Student: The target is the Nif11 domain-containing protein from Pigmentiphaga litoralis.

Target sequence: MSQQHVQAFFRLLHDDPHLAERVHDIPDAADAPNRLLEIAASVGLPFTLRELYAERDRDRDAFQSCVPAILRRMT

Starting minibinder: SSETIKQAENILKEIMKAEITAEKLMDLLQELLALLSSERDEDVKKVIKEKIAKVMESPSKLKILLDNYDSATSFKRIVVKEALKIAKEVNN

Computed backbone of the complex, before any changes:
């Protein structure tokens, strides 16, 4: 289970403005979640939508306050 | 691939459980659309589209989706609209 990859990806988004820009620039479309998963894989932190939802569910308050708005809109 | 079809069928089975929240239903529908989007084999895509159509043909699941559409996140609204489009295409 790669929830550790989701958590690491969120930390990397916080610390790397170029990566954050790549995620922010994902177009609003039905395939947007696939683009997110591809970006995560490209930085060595692959995860699934199931694992993203599990991280959201683990700590909703932290998710709401710590992740970029696009991730909140996807979930 | 046969693994993708098995995964799509397992997702459909979870959706079709009698008790499901609107959030979980929309999460699972989004997972089906993600499988469809990543698949290159046109025969496998057709199977996934047929499973999406089965969700939209279920009166109880469609009611949950439509009743919760306005309160959903923006990408979940996109998911519901795309699923409706796919169901129309499958049935035409």
């Amino acid at each position: 289970m790669s929830q550790q990859h989701v958590q690491a990806f969120f930390r990397l988004l916080h610390d790397d403005p170029h990566l954050a820009e790549r995620v922010h620039d994902i177009p609003d479309a039905a395939d947007a979640p696939n683009r997110l998963l591809e970006i995560a894989a490209s930085v060595g932190l692959p995860f699934t939508l199931r694992e993203l939802y599990a991280e959201r569910d683990r700590d909703r308050d932290a998710f709401q306050s710590c992740v970029p708005a696009i991730l909140r809109r996807m979930t | 691939s046969s693994e993708t079809i098995k995964q799509a069928e397992n997702i459909l089975k979870e959706i079709m459980k009698a008790e499901i929240t609107a959030e979980k239903l929309m999460d699972l529908l989004q997972e089906l659309l993600a499988l469809l989007s990543s698949e290159r084999d046109e025969d496998v895509k057709k199977v996934i589209k047929e499973k999406i159509a089965k969700v939209m043909e279920s009166p109880s699941k469609l009611k949950i989706l439509l009743d919760n559409y306005d309160s959903a996140t923006s990408f979940k609204r996109i998911v519901v609209k795309e699923a409706l489009k796919i169901a129309k295409e499958v049935n035409n």

Tutor: Every structure here is modelled, and every effect on binding is a computed judgment of that interface rather than a measurement.

Student: What happens with E31D and S38G together in the binder?

Tutor: Predicted affinity falls sharply, so the starting design remains the incumbent. In helix 2, the binder's Glu31 lies against the target's Leu49, Arg50 and Tyr53 and forms a salt bridge with Arg50, while Ser38 only grazes the target's Asn34. The mutant cannot be placed reliably. Aspartate keeps the charge but may lack the reach, and glycine may loosen the helix; their effects cannot be separated here.

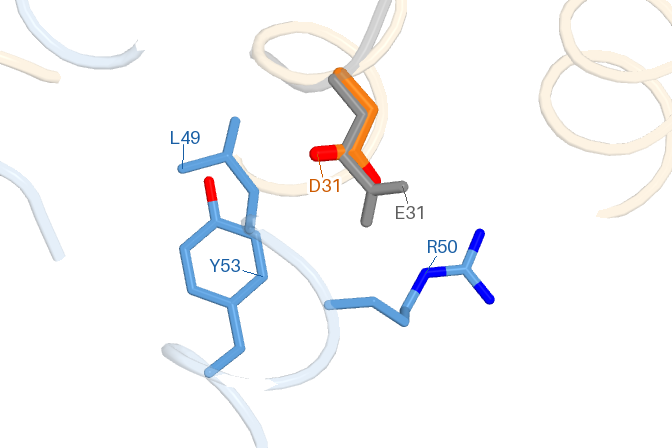
E31D is overlaid on the earlier pose, with the old side chain gray, the new one orange, and target Leu49, Arg50 and Tyr53 blue. Dashes in these pictures mark polar contacts in a single prediction; some don't hold up in repeat predictions, and the text doesn't count them.

Student: What about A34H, in the same helix?

Tutor: Predicted affinity falls. Ala34 makes a backbone hydrogen bond with the target's Asn34. Histidine also bonds to that asparagine and adds contact with the target's Leu49, but the binder's Gln30 loses its packing against target Pro33. The larger ring may nudge the neighboring surfaces apart.

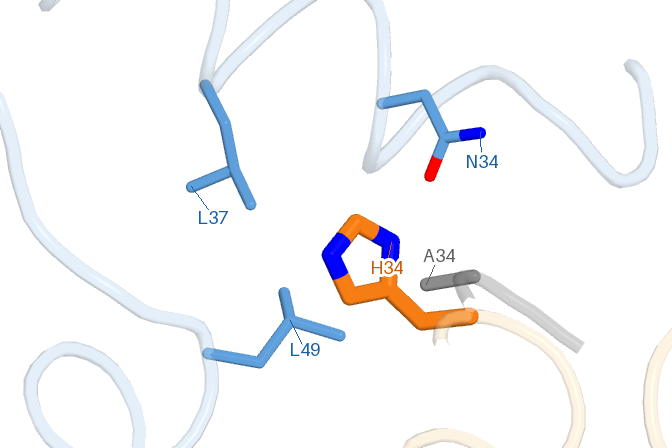
A34H is shown with target Asn34, Leu37 and Leu49.

Student: How does E23N fare?

Tutor: It lowers predicted affinity. Glu23, in helix 2, rests on the target's Arg56 and forms salt bridges with Arg56 and Arg60. With neutral asparagine, no dependable binding arrangement emerges. Those attractions probably outweigh any repulsion between glutamate and the target's nearby Asp57.

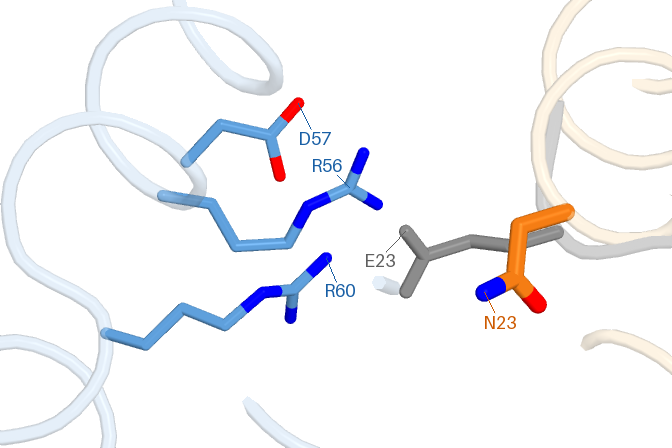
E23N appears beside target Arg56, Asp57 and Arg60.

Student: And D27H, one helical turn along?

Tutor: There is a large fall in predicted affinity. Asp27 sits against the target's Tyr53 and pairs with its Arg56. Histidine is bulkier and lacks the negative charge, either of which could matter, though the mutant's placement is too uncertain to tell.

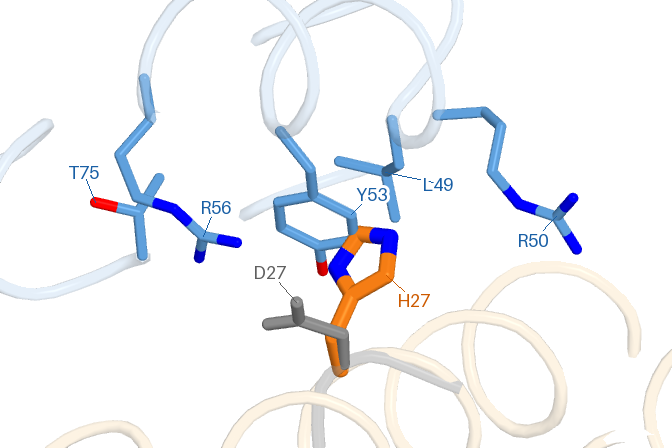
D27H is overlaid on the earlier pose among target Leu49, Arg50, Tyr53, Arg56 and Thr75.

Student: What does E82V do in helix 5?

Tutor: Predicted affinity drops steeply. Glu82 leans on Ala30 in a target loop, and the valine mutant has no trustworthy pose. Valine is shorter, branches near the backbone and is less comfortable in a helix, which might disturb this contact.

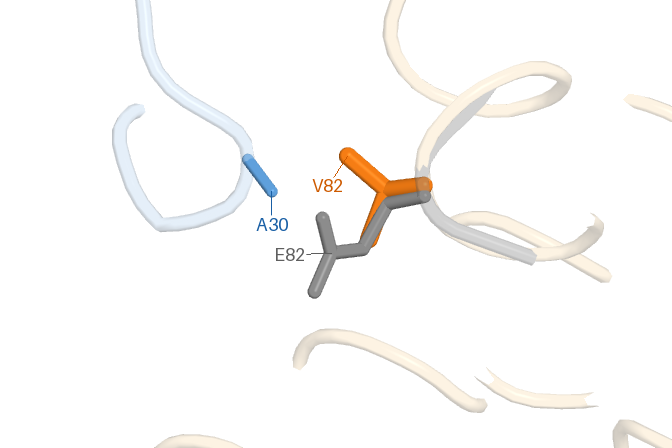
E82V is superimposed on the earlier pose beside target Ala30.

Student: And E82M at the same position?

Tutor: Again predicted affinity falls far below the incumbent's, with no reliable placement. Methionine is long and suits helices, so valine's shape cannot explain both results. Both edits remove a charge, suggesting that the carboxylate matters, although the contact with target Ala30 does not show why.

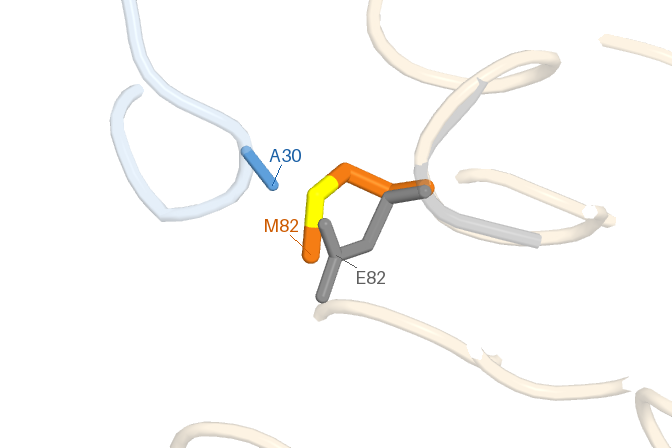
E82M is superimposed on the earlier pose next to target Ala30.

Student: What comes of D27Y?

Tutor: A steep fall in predicted affinity. Tyrosine could in principle stack on the target's Tyr53, but it cannot replace aspartate's salt bridge to Arg56, and no convincing complex forms in the prediction.

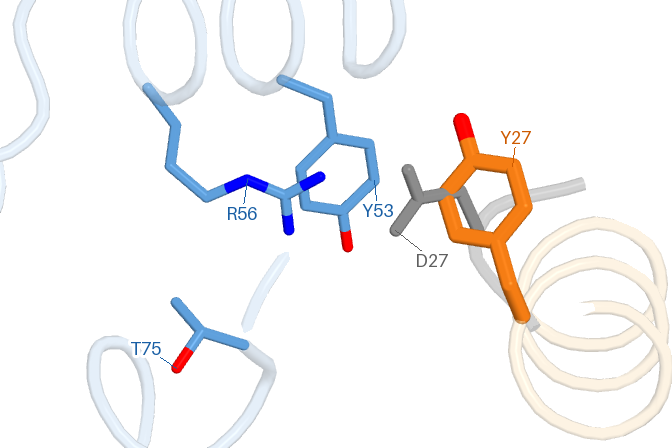
D27Y is drawn with target Tyr53, Arg56 and Thr75.

Student: How about D27L?

Tutor: Predicted affinity falls heavily here too, and the pose is unresolved. Leucine is closer to aspartate in shape than either ring is, but it is nonpolar. Taken with histidine and tyrosine, this points to the negative charge beside the target's Arg56 as the likely requirement.

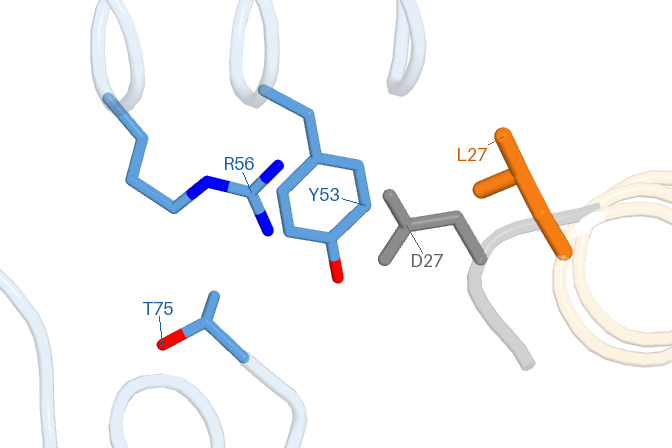
D27L is shown near target Tyr53, Arg56 and Thr75.

Student: What happens when Q30I is combined with V79F?

Tutor: Predicted affinity rises, and this mutant becomes the incumbent. In helix 2, Gln30 rests on the target's Pro33 and hydrogen-bonds to its Tyr53; isoleucine gives up that bond and just brushes target Pro33, Leu49, Tyr53 and Met74. In helix 5, Val79 has no consistent partner, whereas phenylalanine reaches the target's Ala30 and Pro33. Elsewhere, binder Thr73 loses contact with target Arg73, and binder Lys76 is no longer near the like charge of target Arg56. Covering more nonpolar surface plausibly helps, but neither edit can take the credit alone.

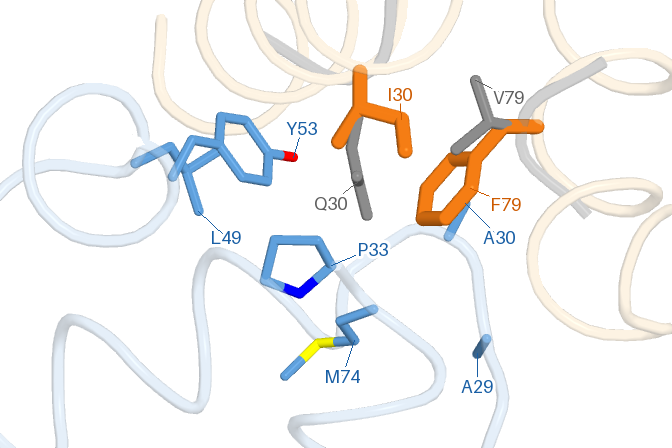
Q30I and V79F are shown with target Ala29, Ala30, Pro33, Leu49, Tyr53 and Met74.

Student: On that background, what does S38A do?

Tutor: It raises predicted affinity and is carried forward. Like serine, alanine only skims the target's Asn34. The gains appear elsewhere: binder Ile30 settles against target Pro33, binder Lys76 against target Thr75, and binder Glu82 against target Ala30. Alanine favors helices, so it may help indirectly by steadying helix 2.

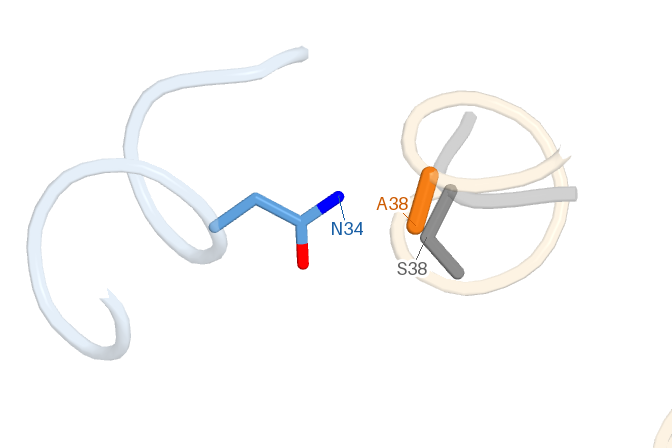
S38A appears beside target Asn34.

Student: What about K76H, in helix 5?

Tutor: Predicted affinity falls a long way. Lys76 touches the target's Thr75, while histidine finds no lasting contact. The binder also loses Glu14's salt bridge to target Arg50 and Glu23's packing on target Arg56. Those residues lie in helices 1 and 2, suggesting a shift across the wider interface.

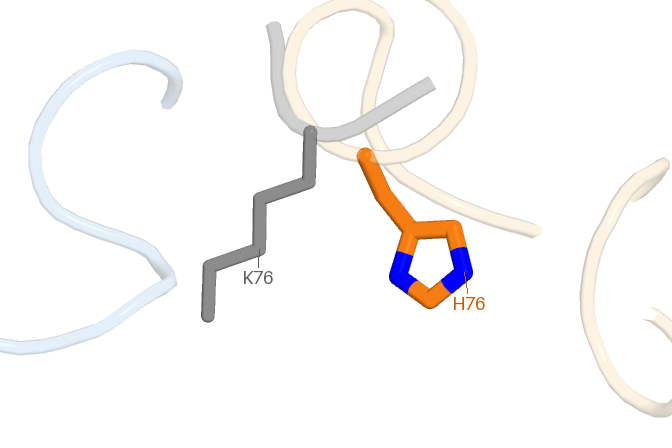
K76H is shown with the old binder overlaid on the new pose and no target residue close enough to draw.

Student: How does the mutant with D27V and F75D do?

Tutor: Its predicted affinity is far lower, and it has no credible pose. Valine removes the salt bridge to the target's Arg56. Phe75, in helix 5, nestles against the target's Asp28, Arg73 and Met74, and aspartate would trade that ring for a small acid near Asp28. Either edit, or both, could be responsible.

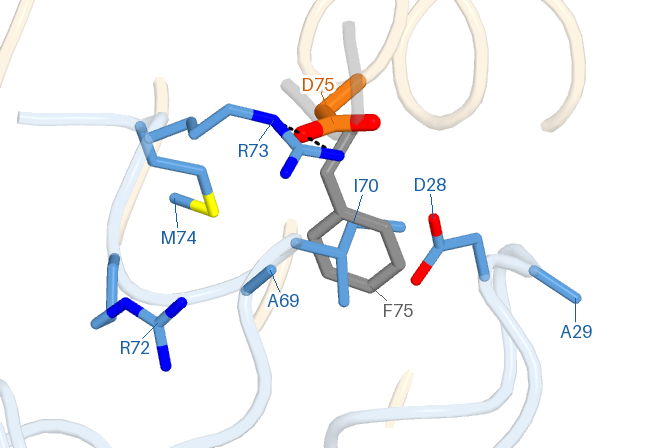
F75D is drawn amid target residues including Asp28, Ile70, Arg73 and Met74.

Student: And E19D, in a binder loop?

Tutor: Predicted affinity falls. Neither glutamate nor aspartate contacts the target consistently here, although binder Lys76 loses its contact with target Thr75. The shorter side chain might alter the loop, but the contacts do not really explain the result.

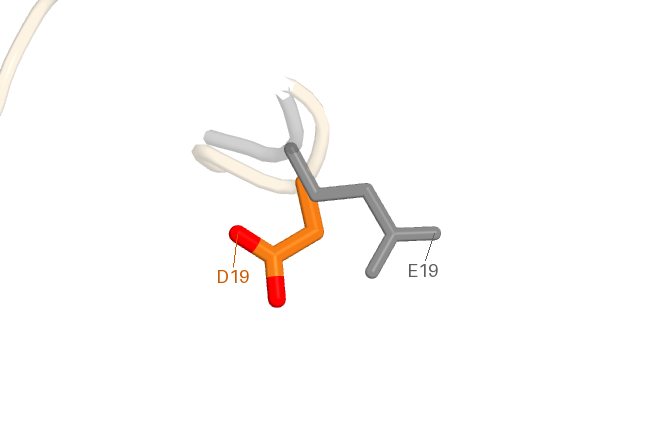
E19D is shown with no target residue near enough to draw.

Student: What if D27V is paired with F75I?

Tutor: That brings a large fall in predicted affinity, with no dependable placement. Isoleucine keeps position 75 nonpolar but lacks phenylalanine's broad, flat face. Because Asp27's salt bridge is removed too, this mutant cannot tell us whether isoleucine alone would be tolerated.

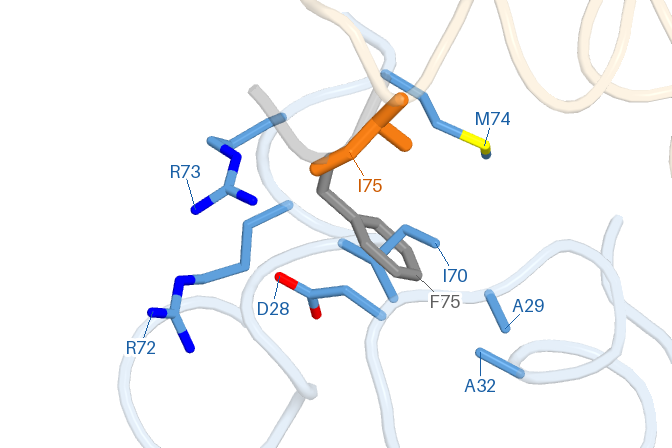
F75I appears among target residues including Asp28, Ala32, Ile70, Arg73 and Met74.

Student: What does F75Y do by itself?

Tutor: Predicted affinity drops sharply. Tyrosine adds only a hydroxyl to the ring that meets the target's Asp28, Arg73 and Met74, yet the binding arrangement becomes uncertain. The site may have no room for that group, or no hydrogen-bond partner to repay burying it.

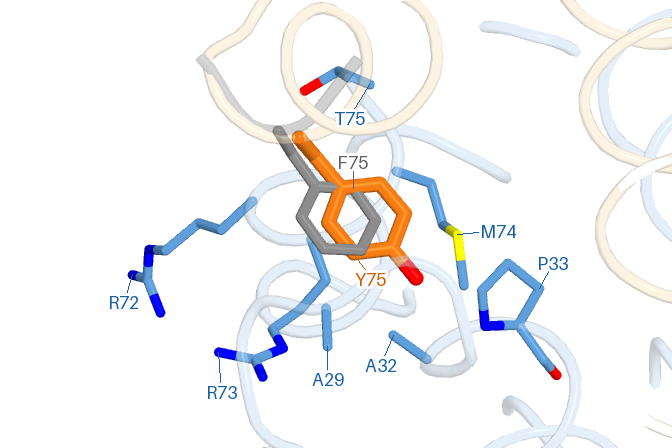
F75Y is overlaid on the earlier pose near target residues including Ala29, Ala32, Pro33, Arg73 and Met74.

Student: How about T73V?

Tutor: The fall in predicted affinity is large. Thr73 lies in a binder loop and has no steady target contact in the incumbent, yet the mutant cannot be positioned with confidence. Valine is similar in shape but lacks the hydroxyl, which might support the nearby start of helix 5. The interface contacts leave this unexplained.

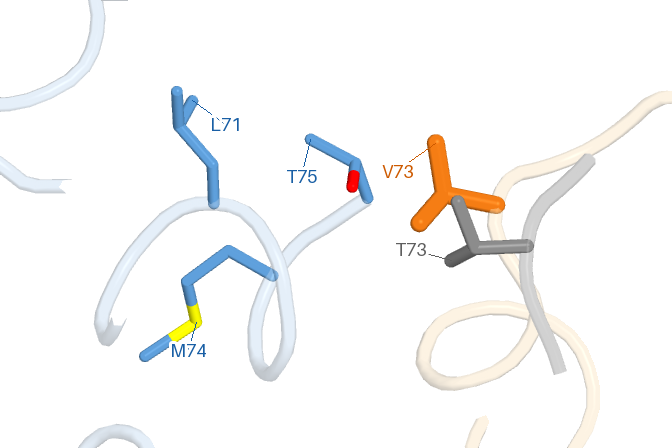
T73V is superimposed on the earlier pose with target Leu71, Met74 and Thr75.

Student: What is the result of S37N, in helix 2?

Tutor: Predicted affinity rises, making this mutant the incumbent. Ser37 makes only glancing contact with the target's Asp31 and Asn34. Asparagine hydrogen-bonds to both the target's Asn34 and the backbone of its Ala30. The longer side chain, with an amide that can donate and accept, seems to span the gap better. Binder Lys76 loses its packing on target Thr75, but the balance is favorable.

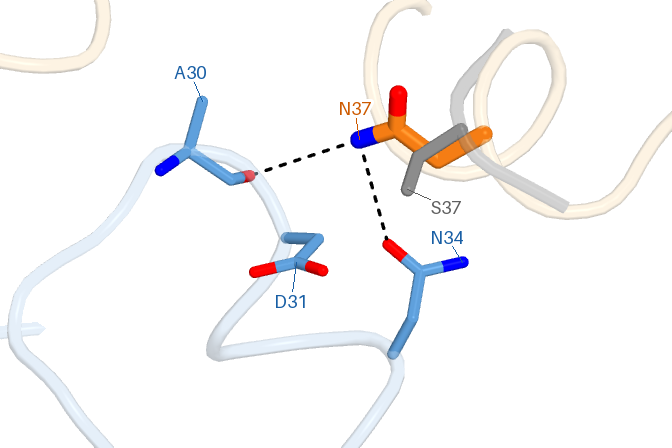
S37N is shown with target Ala30, Asp31 and Asn34.

Student: And P59K together with K76H?

Tutor: Predicted affinity falls steeply, and no reliable pose emerges. Pro59, in helix 4, has no regular target contact, and Lys76 now only grazes the target's Arg73 and Thr75. K76H is the natural suspect, given its effect alone on the previous incumbent, but P59K may contribute. Such light contacts do not account for the size of the fall.

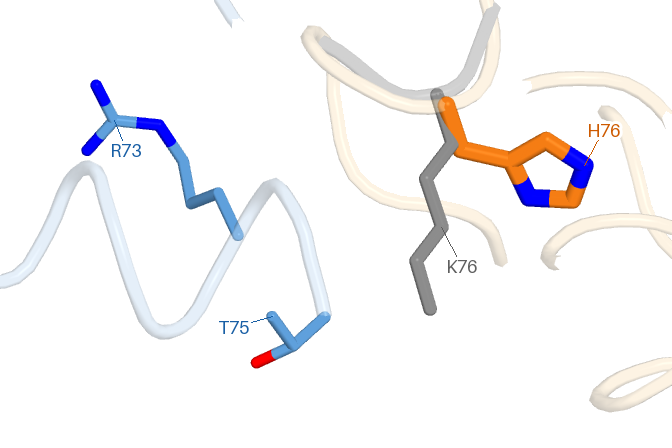
K76H is overlaid on the earlier pose beside target Arg73 and Thr75.

Student: Which design comes out best overall?

Tutor: The one carrying Q30I, S37N, S38A and V79F. Its predicted affinity is far above the starting design's, and its interface is modelled with confidence.

Final sequence: SSETIKQAENILKEIMKAEITAEKLMDLLIELLALLNAERDEDVKKVIKEKIAKVMESPSKLKILLDNYDSATSFKRIFVKEALKIAKEVNN

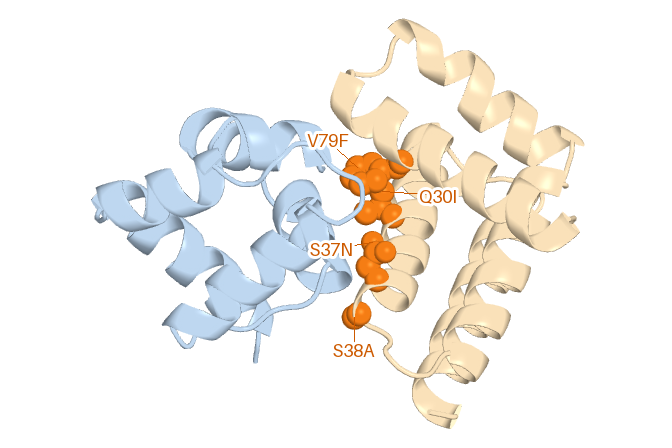
The whole final complex shows the target in pale blue and the binder in pale orange, with side chains that differ from the start as orange spheres.

Student: So what does this target want from a binder?

Tutor: The predictions favor acidic side chains facing the target's arginines: Glu14 and Glu31 at Arg50, Glu23 at Arg56 and Arg60, and Asp27 at Arg56 beside Tyr53.

They also favor nonpolar cover for the target's stretch from Asp28 to Pro33. The binder's Ile30 meets Pro33, its Phe79 meets Ala30 and Pro33, and its Ile78 lies along Asp28 to Ala30. Its Phe75 fits between the target's Asp28 and Ala32 and the helix bearing Ile70, Arg73 and Met74. Around the target's Asn34, the preference is for alanine at binder positions 34 and 38 and a hydrogen-bonding amide at 37.

The predictions argue against removing the binder's negative charge at 23, 27 or 82, putting histidine at 34 or 76, adding a hydroxyl to Phe75, or combining a shorter acid at 31 with glycine at 38. They also favor keeping the binder's loop residues Glu19, which has no steady target contact, and Thr73, which touches target Arg73 in the final complex. Even conservative edits at those positions lower predicted affinity.